The target is an F5/8 type C domain-containing protein from a Chloroflexota bacterium.

Target sequence: MSAMRKRRLDQPKTAGEASALDLTRLATVAYSSEDPAHPVEHLVDGSAGPGGSRWAAAQPDTVEHIVVEFDRPQSVTRLAYEVEETERERTQEVHVEVSNDGGKTYRRVLVQEYTFSPGGATFQREDVRLEARDISHLRLTIVPNKHGSGVATLTSLRLYS

Starting minibinder sequence: MTLEELLKKKKGRLKLKYKGKYFRVDSEIEETEDFIQFNIKIVFLGEEDVDDDDYDDEGNALPLLLQFKFKDKEEGRKYAVEIAKEQMAEWN

All structures and effects described here were predicted by computer and judged at the binding interface, not measured.

## Design 1: L64I

L64, on strand 4 of the binder, lay against target R108, V109 and L110. With L64I, predicted binding came out weaker than for the parent, the starting design. The mutant could not be placed on the target with confidence. Isoleucine is just as hydrophobic as leucine but branches closer to the backbone, so shape may have mattered here.

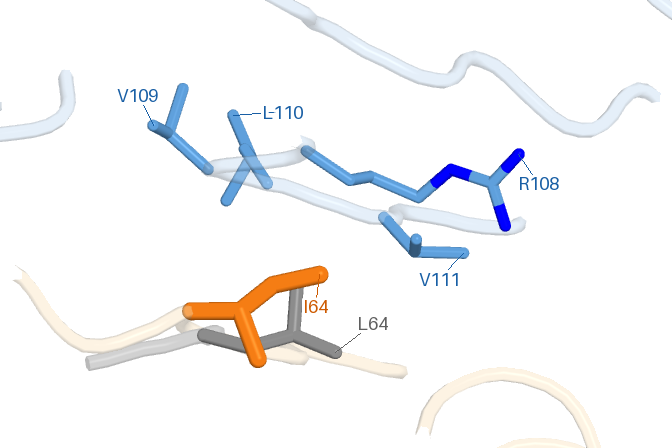
L64I near target R108, V109, L110 and V111, with the old side chain in gray, the new one in orange and target residues in blue. The close-ups each come from a single predicted structure, whose polar contacts are dashed; a bond that most other predictions lack is treated as absent in the text.

## Design 2: K69G and Q87S

Binder K69, on strand 4, only grazed target E113, Y114 and E126, while Q87, on helix 2, hydrogen-bonded to target R108. The double mutant, set against the parent, was a weaker predicted binder. No reliable pose emerged. Glycine tends to destabilize a strand, and serine may be too short to reach R108, so either could have been responsible.

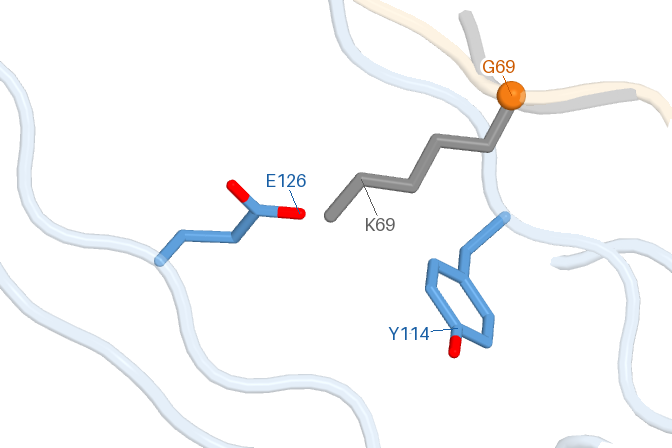
K69G with target Y114 and E126, the variant overlaid on the parent's pose.

## Design 3: L62W and F68K

Binder L62, in a loop, rested on target R107, and F68, on strand 4, rested on target E113. The modelled interaction of the L62W/F68K variant lost strength against the parent. Its placement was uncertain, so nothing showed whether the lysine paired with E113. The bulk of tryptophan and the loss of the phenylalanine ring were both plausible causes.

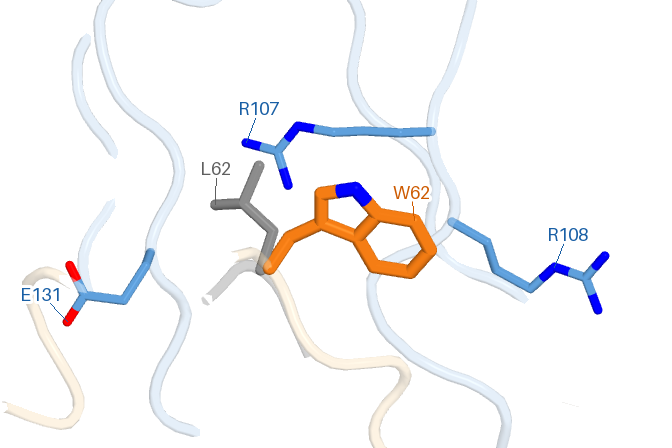
L62W beside target R107, R108 and E131.

## Design 4: L64I and L65V

Binder L64 contacted target R108, V109 and L110, and its neighbor L65 formed backbone hydrogen bonds with target V109 and V111, as paired strands do. With both mutations, computed binding was weaker than for the parent. There was again no dependable pose. Since L64I had already been unfavorable alone, this said little about valine at 65.

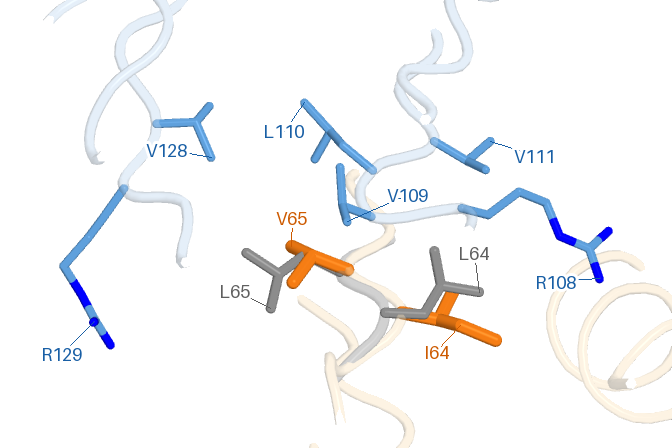
L64I and L65V with target R108 to V111, V128 and R129, the variant overlaid on the parent's pose.

## Design 5: L65Y and K69Q

Binder L65 was paired through its backbone with target V109 and V111, and K69 brushed target E113, Y114 and E126. The L65Y/K69Q variant was predicted to be roughly equivalent to the parent as a binder, and was not kept. Its pose was uncertain, so the tie was only weak evidence that these side chains were tolerated.

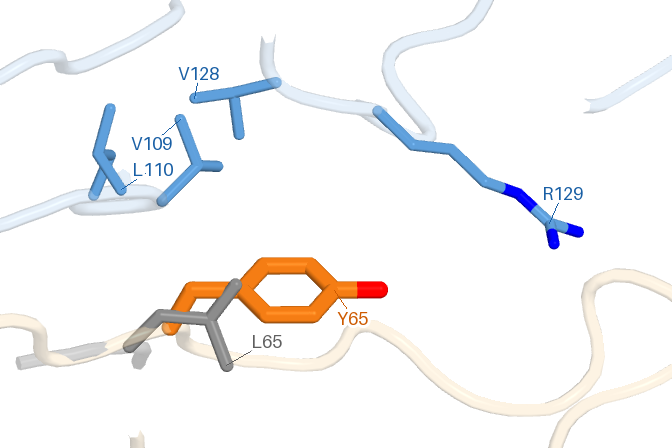
L65Y among target V109, L110, V128 and R129.

## Design 6: Y79R and E90D

Both positions were on binder helix 2. Y79 leaned on target E113 and hydrogen-bonded to it, and E90 formed a salt bridge with target R108. The predicted interaction gained a great deal of strength over the parent, and this design became the new parent.

R79 formed a salt bridge with E113, although it also came close to the positively charged target K146. D90 kept the bridge to R108, and binder F68 picked up packing against target V111 and Q112. Turning a neutral hydrogen bond into a charge pair was the likeliest source of the gain, but neither mutation was tested alone.

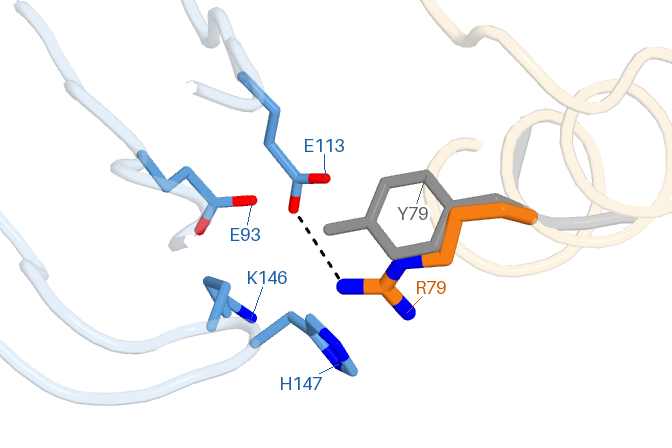
Y79R with target E93, E113, K146 and H147.

## Design 7: P63Y and F70L

These residues sat toward opposite ends of binder strand 4, where P63 made slight contact with target R108 and V109, and F70 with target E113. With P63Y and F70L, predicted binding came out much stronger than for the parent, and both were carried forward.

Y63 lay against target E131, while L70 only skimmed target T91, E113 and T115. Binder R79 gained packing on E113, and Q67 lost its packing on target Q112. Proline lacks a backbone NH and fits strands poorly, so its removal may have steadied strand 4, though the leucine could also have contributed.

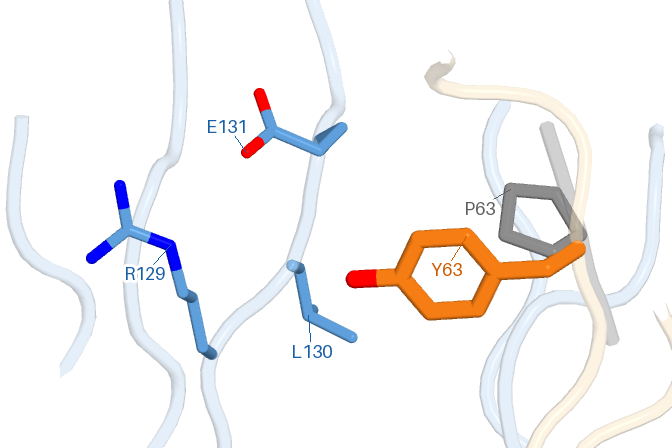
P63Y next to target R129, L130 and E131.

## Design 8: Y63I

In the parent, binder Y63 was packed against target E131. The Y63I variant was a stronger predicted binder than the parent and replaced it.

I63 gave up the E131 contact and made only glancing contact with target R108 and V109. Farther away, binder F35 settled onto target Y114 and A121, and L70 onto target E113, while R79 lost its packing on E113. The tyrosine's contact was evidently dispensable. Isoleucine favors strand conformations, so it may have helped by setting up the backbone.

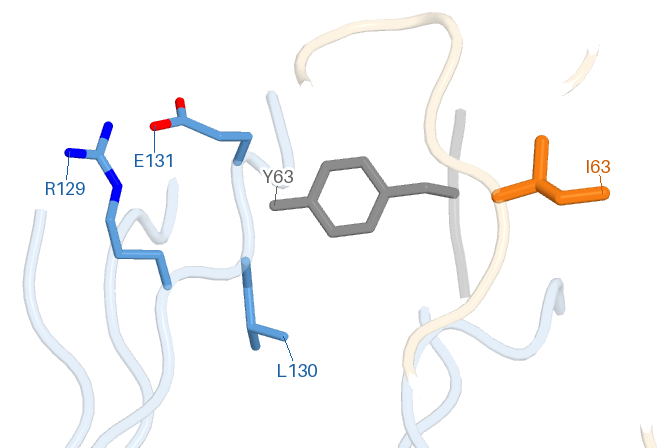
Y63I next to target R129, L130 and E131.

## Design 9: L70H

Binder L70, near the end of strand 4, now rested on target E113. The modelled interaction of the L70H variant lost much of its strength against the parent.

H70 made no consistent contact with the target, and packing was also lost between binder F35 and target Y114, binder L65 and target L110, and binder F68 and target Q112. A flexible aliphatic side chain probably seated this end of the strand better than a flat, polar ring. That would fit the marginal contact made earlier by F70, another ring.

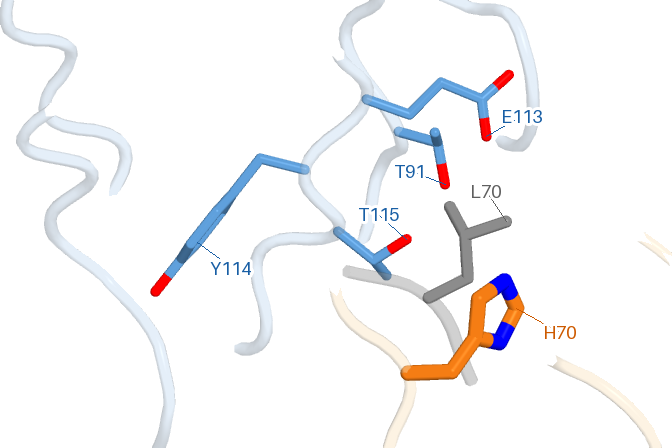
L70H with target T91, E113, Y114 and T115.

## Design 10: L65M and R79Q

Binder L65 paired with the backbone of target V109 and V111 and packed on L110. Binder R79 formed salt bridges with target E93 and E113 and lay against K146 despite their like charges. With L65M and R79Q, computed binding was far weaker than for the parent.

The pose shifted. M65 touched target L110 and Q112 and hydrogen-bonded to the backbone of V111 and E113, so the strand had slipped by two residues. Q79 just reached target H147, and binder L64 lost its hold on target R108 to L110. New contacts from binder L62 to target R108 and V109, and a salt bridge from binder E58 to target R133, did not compensate. Losing the charge at 79 may have let the strand slide, but methionine could have shared the blame.

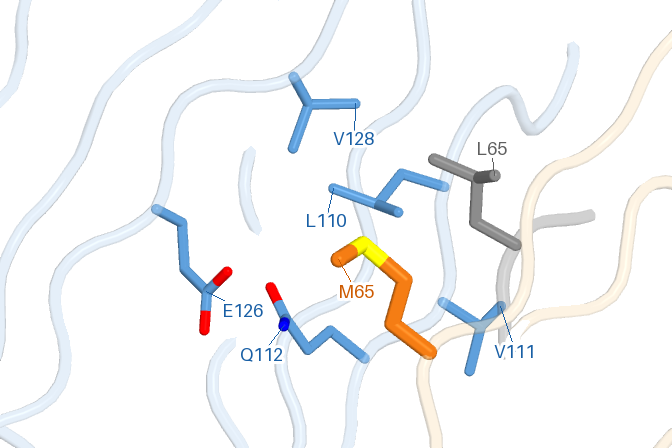
L65M with target L110, V111, Q112, E126 and V128, the parent overlaid on the new pose.

## Design 11: F68M and L70S

Binder F68 covered target Q112 and E113, and L70 also rested on E113. The double mutant, set against the parent, was a much weaker predicted binder.

In a shifted pose, M68 retained only the E113 contact and S70 had no stable partner. Binder K69 gained a salt bridge with target E126, but F35 came away from target Y114 and A121, and L65 from target L110. As with histidine, a polar residue at 70 accompanied looser packing, although F68M's share could not be separated.

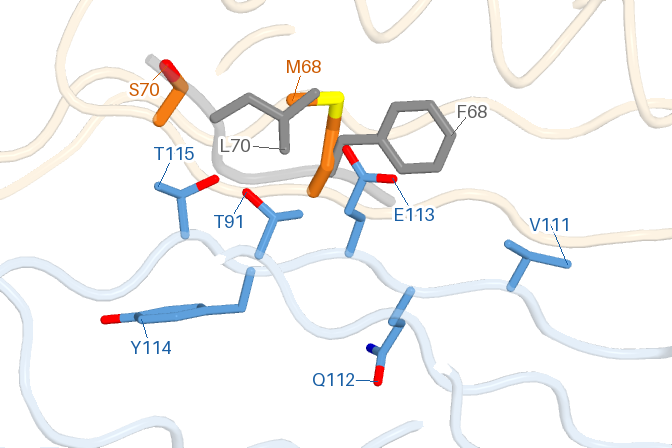
F68M and L70S with target T91 and V111 to T115.

## Design 12: Q67N and R79Y

Binder Q67 paired with the backbone of target V111 and E113 and hydrogen-bonded to Q112, while R79 bridged target E93 and E113. The predicted interaction of the Q67N/R79Y variant fell far below the parent's in strength.

No trustworthy pose was found. Restoring tyrosine removed the positive charge, which fit designs 6 and 10 in pointing to arginine's value. However, asparagine is shorter than glutamine and less suited to strands, and may have done harm too.

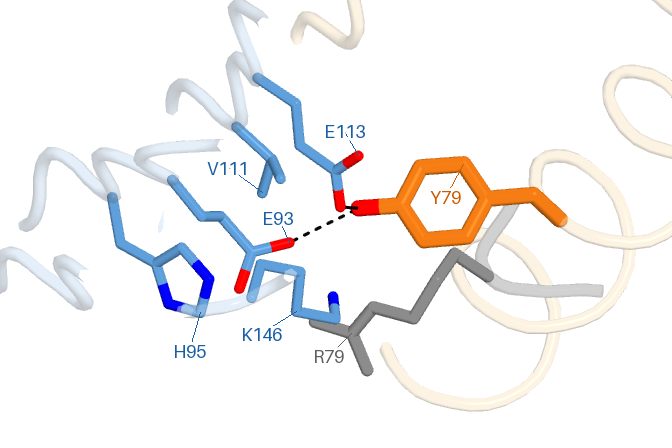
R79Y with target E93, H95, V111, E113 and K146.

## Design 13: L66M and E86Q

Binder L66, on strand 4, sat on target V111, and E86, on helix 2, formed a salt bridge with target R108. With L66M and E86Q, predicted binding came out about equal to the parent's, and the parent was retained.

Both new residues kept only faint contact with those partners. Binder F35 lost target Y114, and R79 lost its bridge to target E93. In exchange, binder F68 packed on target V111, R79 packed on target E113, and K71 hydrogen-bonded to target S117. These changes may have balanced out, and the E86 salt bridge did not appear essential.

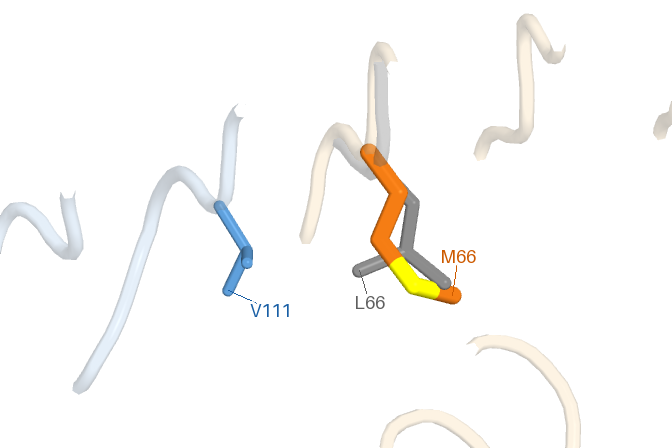
L66M beside target V111.

## Design 14: F35N and L64Q

Binder F35, in a loop, lay on target Y114 and A121, and L64 lay on target R108, V109 and L110. Compared with the parent, the F35N/L64Q variant was a weaker predicted binder.

It adopted a different pose, in which N35 had no lasting contact and Q64 only brushed target V111. Polar amides probably could not replace the hydrophobic packing at these separate sites, though which loss mattered more was unresolved.

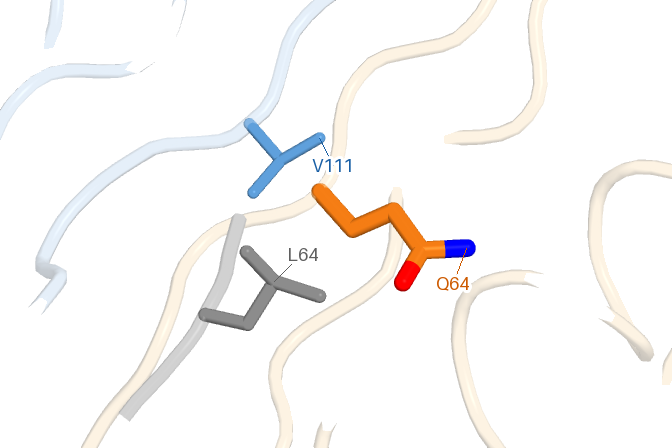
L64Q near target V111, the parent overlaid on the new pose.

## Design 15: K69R

Binder K69 now paired with the backbone of target E113 and T115 and packed against Y114. The modelled interaction of the K69R variant lost a great deal of strength against the parent.

R69 kept the same charge and the same contacts, so these did not explain the drop. The losses were nearby, where binder F35 left target Y114, F68 left target Q112, and L70 left target E113. The broader tip of arginine may have disturbed its neighbors.

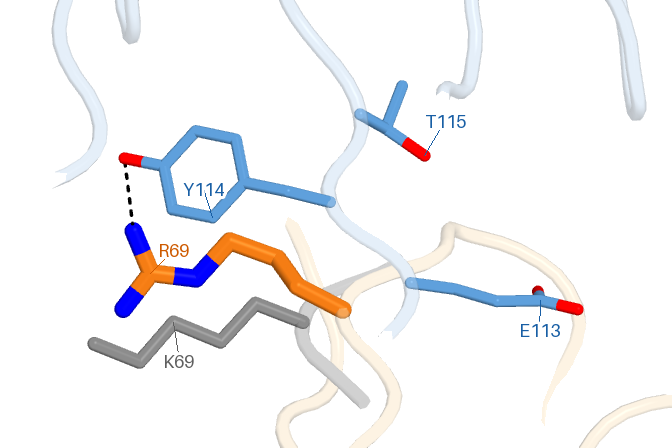
K69R with target E113, Y114 and T115.

## What the predictions favored

The best design was design 8, which carried P63I, F70L, Y79R and E90D. It had a confidently modelled interface and was predicted to bind far more strongly than the start.

Final sequence: MTLEELLKKKKGRLKLKYKGKYFRVDSEIEETEDFIQFNIKIVFLGEEDVDDDDYDDEGNALILLLQFKLKDKEEGRKRAVEIAKEQMADWN

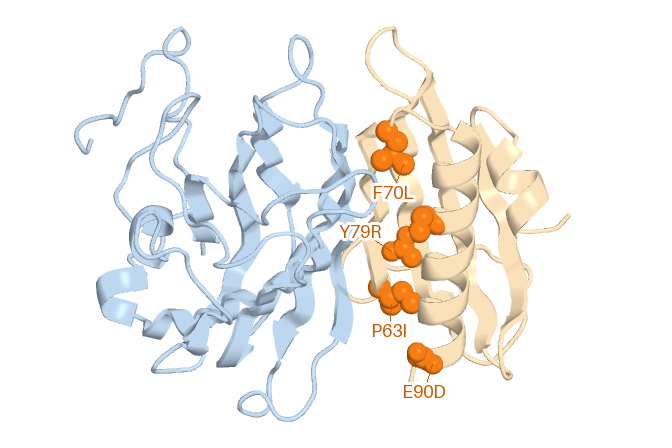
The whole final complex, with the target in pale blue, the binder in pale orange and side chains that differ from the start as orange spheres.

Above all, the predictions favored a binder strand paired with target V109 to T115 through the backbone of L65, Q67 and K69. Along that strand they favored leucine at 64 against target R108 to L110, isoleucine at 63, lysine at 69 against target Y114, and leucine at 70 against target E113. Binder F68 on target Q112 and E113, and F35 on target Y114 and A121, added aromatic packing, though neither was tested alone.

On helix 2, the best-supported choice was arginine at 79, pairing with target E93 and E113 despite nearby K146. Binder I83 joined L66 on target V111, and E86 and Q87 engaged target R108. D90 was not among the final contacts, and positions 66 and 86 appeared to have some latitude.

The predictions argued against isoleucine at 64, arginine at 69 and histidine at 70, each tested alone. On evidence from paired mutations, they also disfavored proline at 63, a neutral residue at 79, serine at 70, and polar residues at 35 and 64.